# Side-chain replacements in a nanobody directed at a bacterial anti-sigma factor antagonist

Target sequence: MRPIVRVEGNVGTMMLIGQFDFNLHKDFRQASQELLDNAAVQEIRVDFDQVPFLDSSALGMLLLLKERAASQKKSMVLVNCHEAVLQVFEIACFNKMFTIRPAG

Starting nanobody (VHH) sequence: EVQLLESGGGEVQPGGSLRLSCAASGFTVSSADMSWYRQAPGKQREWVSTIFRGGKTLYAESVKGRFTISRDNAKNTLYLQMSSLRAEDTAVYYCAKFNLLFSSDSDENFSWGQGTLVTVKP

Folding the sequences together gives this model.
């Protein structure tokens, strides 16, 4: 499912829908570029509310977005993360690299 | 050995109801994150619903309010109660157990059942 991009003020949100894996790579890159190109966006939120799981390719995509956001002095937050996603983030030590907010 | 056996599919009229079952062996359903997926002819497999090991449930927007995922730990069985069925719900439904593997091939991160066909007649 193609990510949904919303911009409100200085916050740009990418809403991921369904499993976040390699099949999303093209659409994730496209949505990332849209947020990076928007000069009003100072914080990028990746919203996991509709994401039941993710894999190792998804971790790489998030790391790349973090690097690109930092080069433009934009912050990045991972929001609405459910149990399986949080567990993958913990094993990958993403809590040391990202601001992560659990769902609910 | 993990095995997942779906049953309960069939033909139904629009607006009807079905309950799918997934009998599990080789693990305890309450100790795993369990999901239902579906695949319509000529389409990619799509996520339908998940029940996490902690009991929280999550639904795709297209089925929210119509489908209910549940489990019976005594029978070691996962369920999908489907109501208000529509023609677009026609698909093979798969039970899946998440394995927490770091594979870029996402199918390898799950154990899959054989599938059960649901047909909603026009």
């Amino acid at each position: 499912m193609r990510p949904i991009v919303r911009v409100e003020g200085n916050v740009g949100t990418m809403m991921l829908i369904g499993q976040f894996d390699f099949n999303l790579h093209k659409d994730f890159r496209q949505a990332s570029q849209e947020l990076l190109d928007n000069a009003a966006v100072q914080e990028i939120r990746v919203d996991f509310d509709q994401v039941p799981f993710l894999d190792s390719s998804a971790l790489g995509m998030l790391l790349l977005l973090k690097e690109r956001a930092a080069s433009q002095k934009k912050s990045m937050v991972l929001v609405n993360c459910h149990e399986a996603v949080l567990q993958v983030f913990e094993i990958a030590c993403f809590n040391k690299m990202f601001t992560i907010r659990p769902a609910g | 050995e993990v095995q997942l056996l779906e049953s309960g599919g069939g033909e139904v009229q629009p607006g009807g109801s079905l309950r799918l079952s997934c009998a599990a062996s080789g693990f305890t359903v309450s100790s795993a994150d369990m999901s239902w997926y579906r695949q319509a002819p000529g389409k990619q497999r799509e996520w339908v619903s998940t029940i996490f090991r902690g009991g929280k449930t999550l639904y795709a927007e297209s089925v929210k309010g119509r489908f209910t995922i549940s489990r019976d730990n005594a029978k070691n069985t996962l369920y999908l109660q489907m109501s208000s069925l529509r023609a677009e719900d026609t698909a093979v439904y798969y039970c899946a157990k998440f394995n927490l593997l770091f594979s870029s091939d996402s199918d390898e991160n799950f154990s899959w059942g054989q599938g059960t066909l649901v047909t909603v007649k026009p």

The site on the anti-sigma factor antagonist combines loops and helices. Target residues P52 and F53 offer a nonpolar loop surface, and L59, A84, V88 and I91 a helical one. Its polar residues include Q19, D21, Q50, H82, E83 and Q87.

In the starting binder, CDR3 covers much of the nonpolar surface with F98, L100, F102 and F110. CDR2 meets target Q50, P52 and the stretch from H82 to A84, while framework Y37 hydrogen-bonds to target Q19.

All structures and effects are computed rather than measured, with each effect drawn from a comparison of predicted interfaces. Each mutant is made from, and compared with, the reference, meaning the best design so far. Numbering is sequential along each chain and follows no antibody scheme.

## CDR3 at the nonpolar helical surface

Calculations indicate that F102Y disfavors complex formation with the target. Binder F102 lies against target L59, V88 and I91, whereas the mutant cannot be placed reliably. A hydroxyl may be costly among these aliphatic side chains as the loop sits in this design. The starting sequence remains the reference.

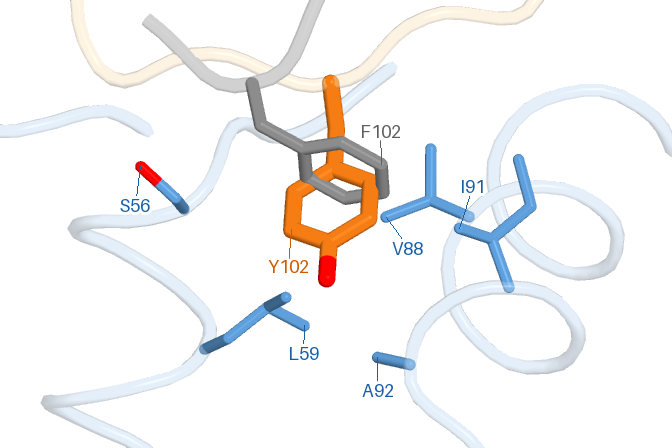
Binder F102Y near target S56, L59, V88 and I91, with the old side chain in gray, the new one in orange and target residues in blue. In every panel, a dashed line is a polar contact in that particular model; the discussion ignores those that don't recur across predictions.

Modeling suggests that, with F102V and N109Y together, the binder loses affinity. Valine offers less surface than the ring that meets target L59, V88 and I91, and tyrosine enlarges a CDR3 residue that only grazes target F53 and D55. The mutant's position is uncertain, and either replacement could be responsible. Neither is kept.

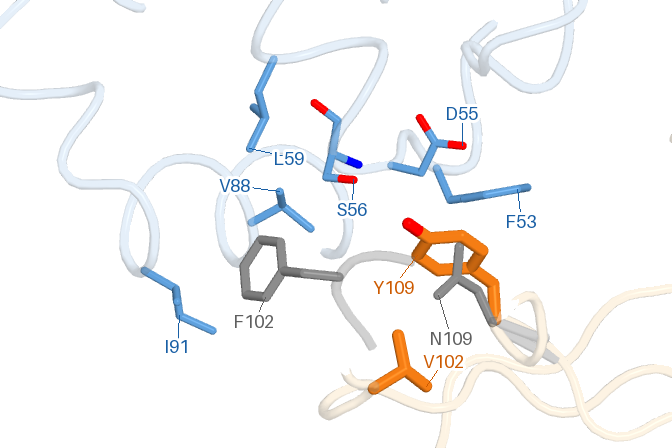
Binder F102V and N109Y, overlaid on the reference pose, with target F53, D55, L59, V88 and I91.

## CDR2 and the polar residues of the site

The expectation is that Y59Q weakens binding. Binder Y59 makes only marginal contact with target Q50, and no dependable arrangement emerges for the mutant. The contacts do not explain the loss, and tyrosine stays.

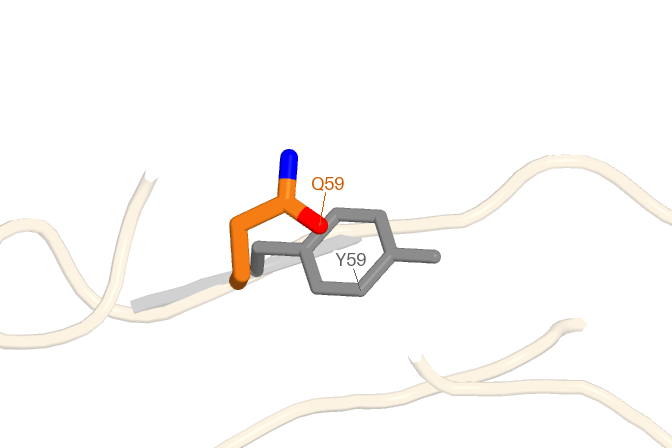
Binder Y59Q, with no target residue close enough to be drawn.

For G54S, predicted binding to the target is higher. Binder G54 has no persistent partner, while serine hydrogen-bonds to target E83. A small hydroxyl donor suits a carboxylate, and this bond plausibly outweighs the packing lost between binder Y37 and target Q19 and between binder S106 and target D21. The mutant becomes the reference.

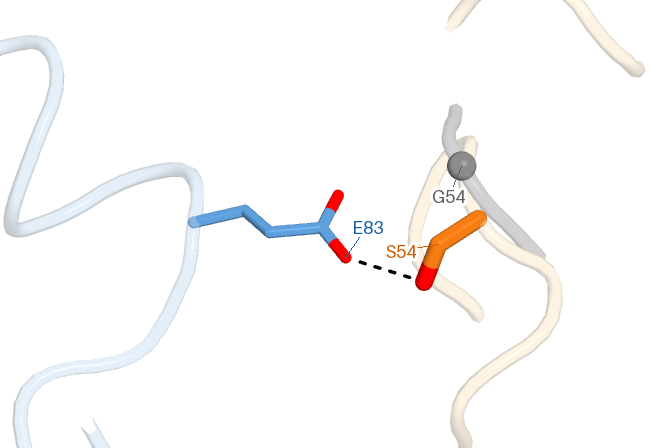
Binder G54S beside target E83.

## CDR2 and CDR3 across the site

Under F52H with F98M, the interface is predicted to become much weaker. In the reference, binder F52 rests against target H82 and E83, and binder F98 against target F53 and A84. One phenyl ring becomes a smaller polar ring and the other a flexible chain, which may loosen both loops. No reliable complex is available to test this reading, and the pair is dropped.

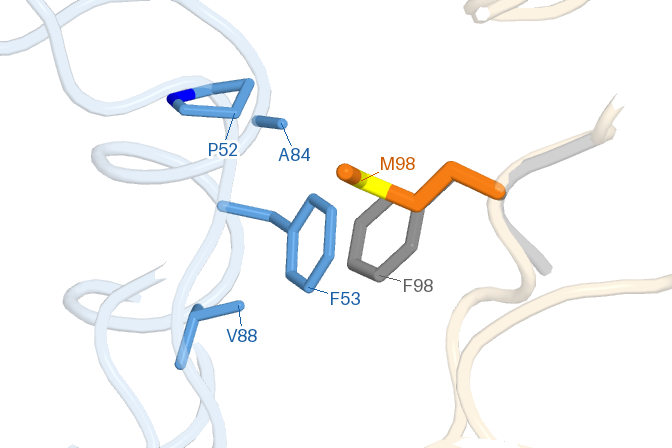
Binder F98M, overlaid on the reference pose, with target P52, F53, A84 and V88.

The binder is next changed in CDR2 by R53T and K56R. What follows for computed binding is severe impairment. Binder R53 hydrogen-bonds to target Q87, a reach that threonine probably cannot match, while binder K56 only brushes target H82 and A103. The mutant has no well-defined placement and the two effects cannot be separated, so both original residues stay.

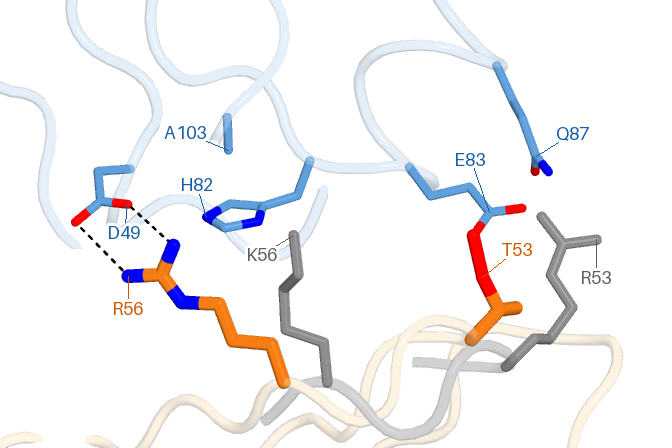
Binder R53T and K56R with target D49, H82, E83, Q87 and A103.

Calculations indicate that S54R with L100Q strongly disfavors complex formation. The pair removes the serine that bonds to target E83 and the CDR3 leucine that lies against target Q87. In principle, arginine could pair with the glutamate and glutamine with the amide, but no credible complex supports either pairing. The reference is unchanged.

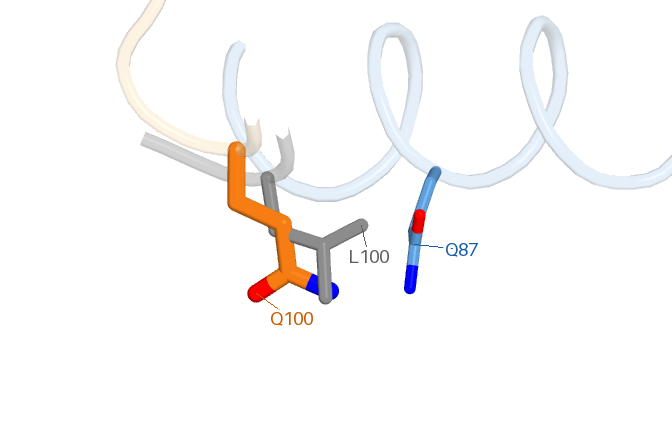
Binder L100Q, overlaid on the reference pose, beside target Q87.

Modeling suggests that, upon F52Y and S54N, the binder loses much of its affinity. Both binder positions contact target E83 in the reference, and F52 also meets target H82. Enlarging both may crowd this spot, or asparagine may fail to reproduce the serine's hydrogen bond. The mutant's geometry is too uncertain to decide, and it is set aside.

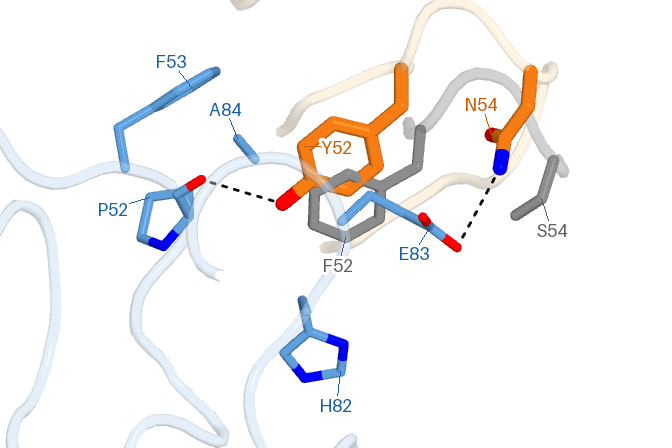
Binder F52Y and S54N with target P52, F53, H82, E83 and A84.

S106L is expected to weaken binding greatly. In this reference, CDR3 residue S106 has no lasting contact with the target, and the leucine mutant cannot be positioned with confidence. The contacts leave the loss unexplained, and the reference stands.

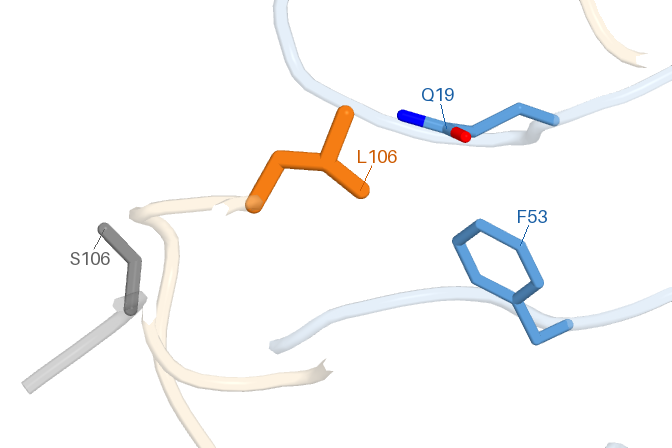
Binder S106L, overlaid on the reference pose, with target Q19 and F53.

For S54Y, predicted binding is far lower. Binder S54 bonds to target E83, whereas the mutant finds no clear bound arrangement. Tyrosine retains a hydroxyl but carries it at the far end of a ring, which suggests that length matters here as well as the ability to donate a hydrogen bond. Serine is retained.

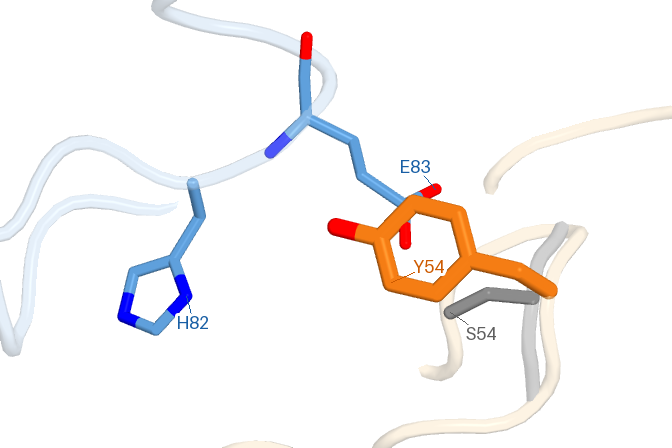
Binder S54Y, overlaid on the reference pose, with target H82 and E83.

Under L100T, the modeled interface becomes weaker. Binder L100 leans on target Q87, while threonine holds no consistent contact. The shorter, more polar side chain probably supplies too little surface against the glutamine, and it is not adopted.

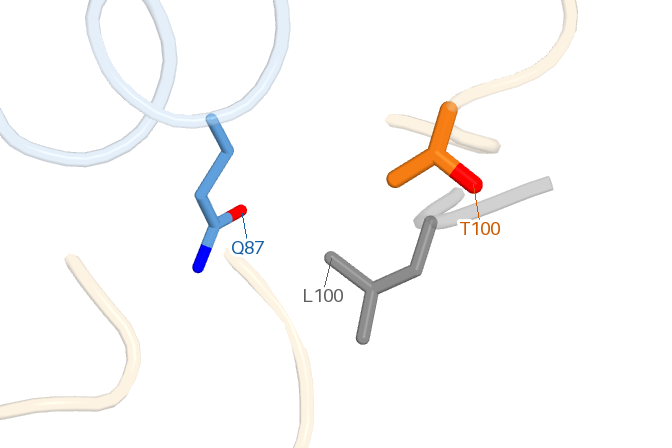
Binder L100T beside target Q87.

## The aromatic residues around target F53 and V88

CDR3 is changed by F98A and F102Y, with essentially no net effect on predicted binding. Alanine gives up the contacts of binder F98 with target F53 and A84. Binder position 102 keeps target V88, trades I91 for F53, and forms backbone hydrogen bonds with target S56.

Elsewhere, binder N109 meets target F53, and target Q50 loses its contact with binder L58 but gains a backbone hydrogen bond with binder E61. The new contacts appear to offset the missing ring, but the mutant does not displace the reference.

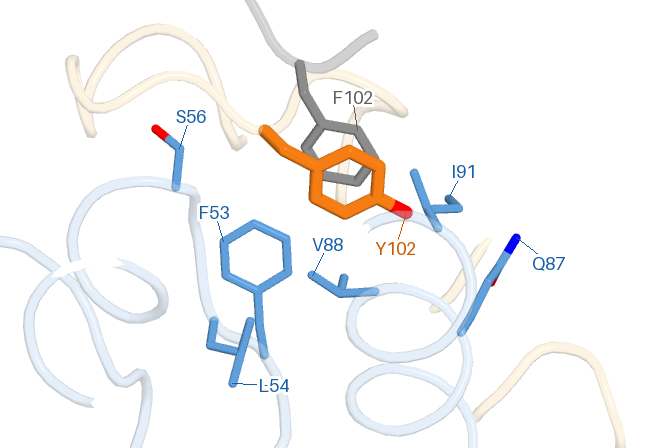
Binder F102Y, with the earlier binder overlaid on the new pose, near target F53, S56, V88 and I91.

Calculations indicate that F52Y with F102Y favors complex formation. Binder Y52 keeps the contacts with target H82 and E83, adds target F53, and hydrogen-bonds to the backbone of target P52, which a phenylalanine side chain cannot do. Binder Y102 retains target V88 but loses I91. Binder E61 gains a backbone hydrogen bond with target Q50, and binder S106 settles against target D21. Binder R53, L58 and F98 lose contacts with target Q87, Q50 and A84, respectively.

Both tyrosines enter the reference, and neither can be credited alone. Each has appeared in a less favorable mutant, so their value seems to depend on the surrounding sequence.

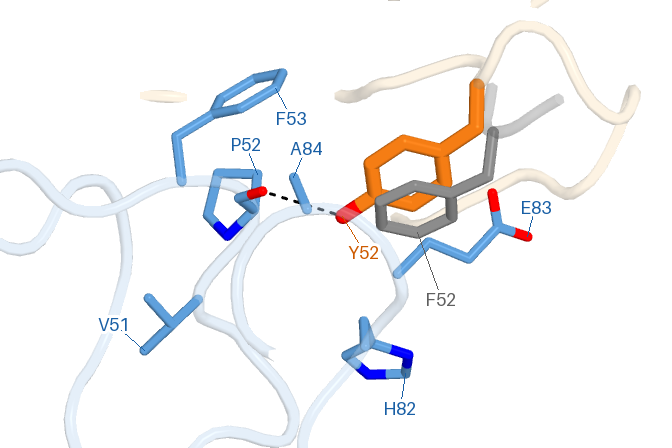
Binder F52Y with target P52, F53, H82, E83 and A84.

## CDR3, CDR1 and the target loops

Modeling suggests that, upon S106L in this new background, the binder roughly retains its affinity. Serine touches and hydrogen-bonds to target D21, whereas leucine lies against target Q19, apparently an even exchange. The reference is kept, although the contrast with the earlier S106L mutant shows how much a prediction can depend on the rest of the binder.

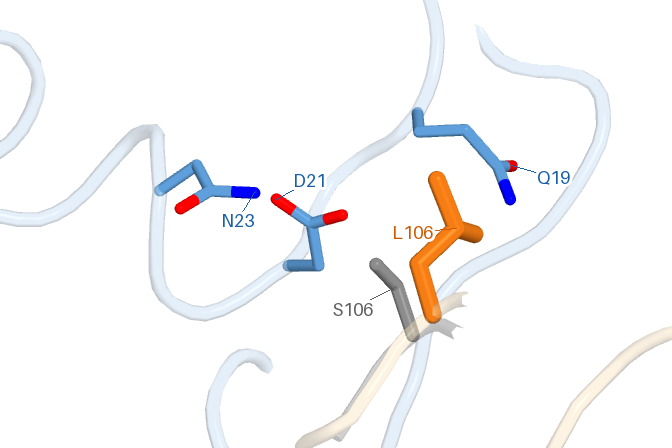
Binder S106L with target Q19, D21 and N23.

The expectation is that D33A with S106L strengthens binding. CDR1 position 33 touches target F53 as either aspartate or alanine. Binder L106 gives up the serine's bond to target D21 and only skims target Q19, D21 and D55. Binder R53 now lies along target E83 and forms a salt bridge with it, and binder F98 regains target A84. Binder S54 loses its bond to E83, and binder W47 and E61 lose their contacts with target Q50.

Because S106L alone is about neutral, the gain appears to require D33A, by itself or with the leucine. Removing a negative charge beside the nonpolar target F53 may ease burial, and may also free binder R53 to pair with the target. Both replacements are carried forward.

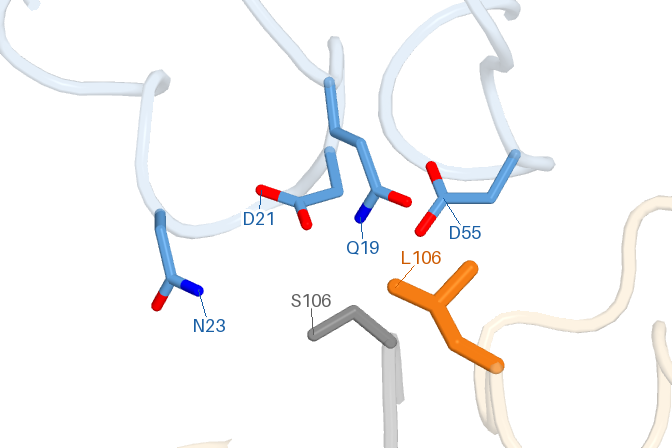
Binder S106L with target Q19, D21, N23 and D55.

## CDR3 at target Q87

For L100P, computed binding is higher. Proline preserves the leucine's contact with target Q87, which threonine did not. Backbone hydrogen bonding to target S56 passes from binder Y102 to S103, and Y102 leaves target D55. Binder S35 takes over from A33 against target F53. Proline restricts the backbone and may hold CDR3 in a shape suited to these contacts. The mutant becomes the reference.

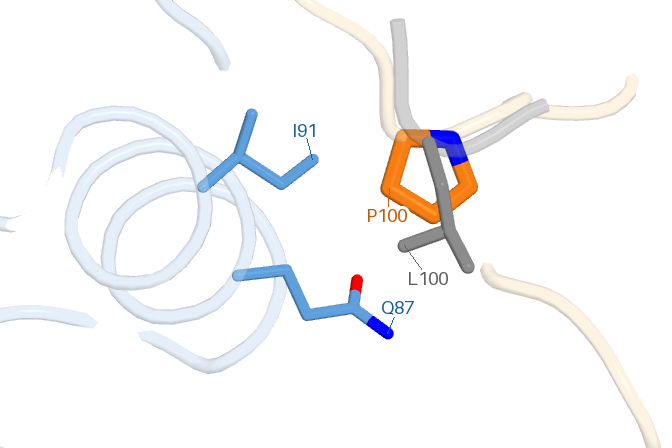
Binder L100P with target Q87 and I91.

## CDR2 at target P52 and F53

Under Y52S, the interface is predicted to become much weaker. Binder Y52 links the backbone of target P52 with target H82 and E83, and the serine mutant yields no trustworthy complex. Serine probably offers neither the reach for the hydrogen bond nor the surface of the ring. The reference holds.

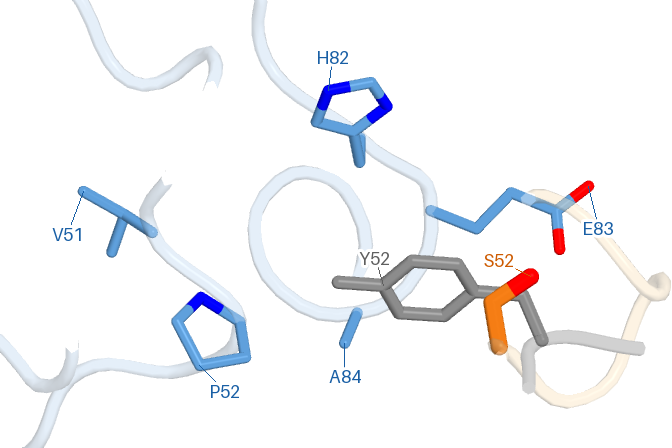
Binder Y52S with target V51, P52, H82, E83 and A84.

The binder is changed by T50S, and the predicted consequence for binding is a large impairment. Both threonine and serine contact target F53, so the contacts do not account for the loss. The missing methyl group may tighten the fit or support the local binder structure. Threonine stays.

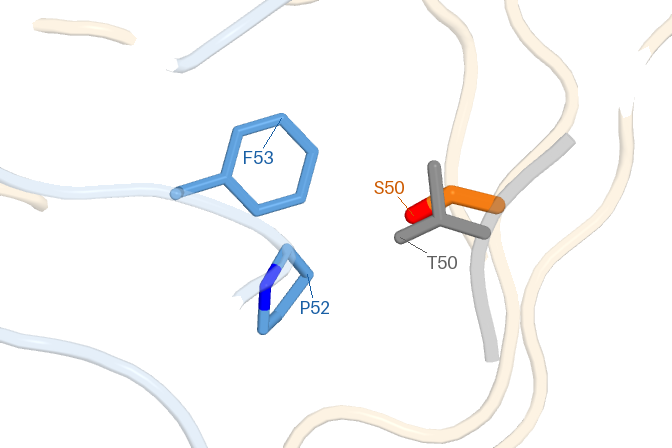
Binder T50S with target P52 and F53.

Calculations indicate that Y52K strongly disfavors complex formation. The replacement removes the tyrosine that engages target P52, H82 and E83, and the mutant's placement is unresolved. Although lysine could complement the charge of target E83, a flexible chain seems a poor substitute for the flat ring. It is not carried forward.

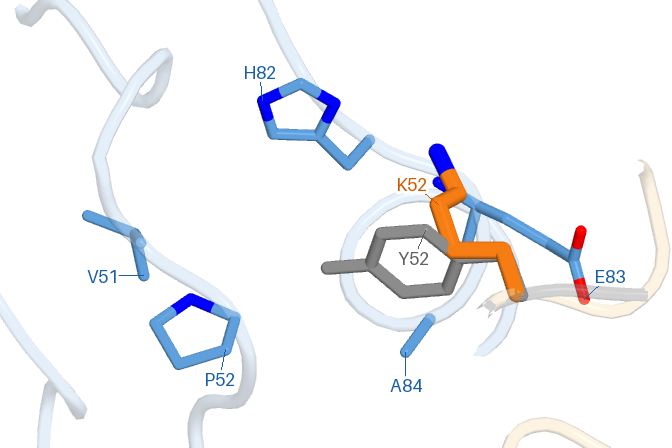
Binder Y52K, overlaid on the reference pose, with target V51, P52, H82, E83 and A84.

## The interface as a whole

The best design overall carries D33A, F52Y, G54S, L100P, F102Y and S106L. Its predicted binding is far better than that of the starting nanobody, and its interface is modeled with confidence.

Final nanobody sequence: EVQLLESGGGEVQPGGSLRLSCAASGFTVSSAAMSWYRQAPGKQREWVSTIYRSGKTLYAESVKGRFTISRDNAKNTLYLQMSSLRAEDTAVYYCAKFNPLYSSDLDENFSWGQGTLVTVKP

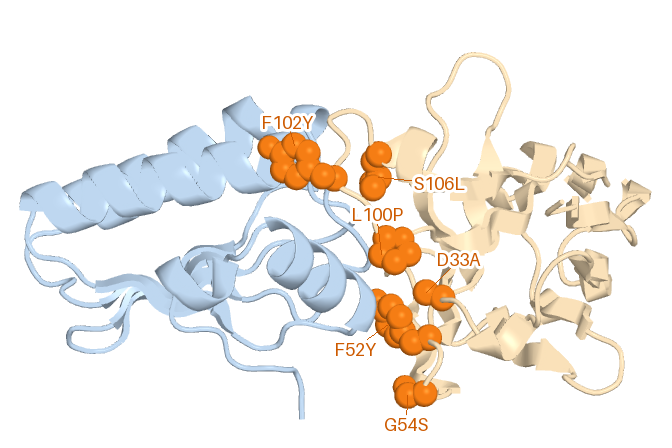
The whole final complex, with the target in pale blue, the binder in pale orange and the side chains that differ from the start as orange spheres.

The predictions favor a binder that surrounds target F53 with uncharged, largely nonpolar side chains. Binder S35, T50, F98, L106 and F110 do this in the final complex, with alanine in place of aspartate at position 33. Binder W47 and L58 cover target P52, while framework Y37 and K64 hydrogen-bond to target Q19 and Q50, respectively.

In CDR2, the favored residues are threonine at 50, a tyrosine at 52 that reaches the backbone of target P52, an arginine at 53 that pairs with target E83, and a small serine at 54. In CDR3, they are proline at 100 against target Q87 and an aromatic residue at 102 against target S56 and L59. Binder S103, S104 and L106 add backbone hydrogen bonds along target D55 and S56.

The predictions argue against removing the ring at binder position 52, shortening T50, placing threonine at 100 or glutamine at 59, and enlarging S54. Replacements at binder positions 102 and 106 fare differently in different backgrounds, so they are best judged together with the rest of the interface.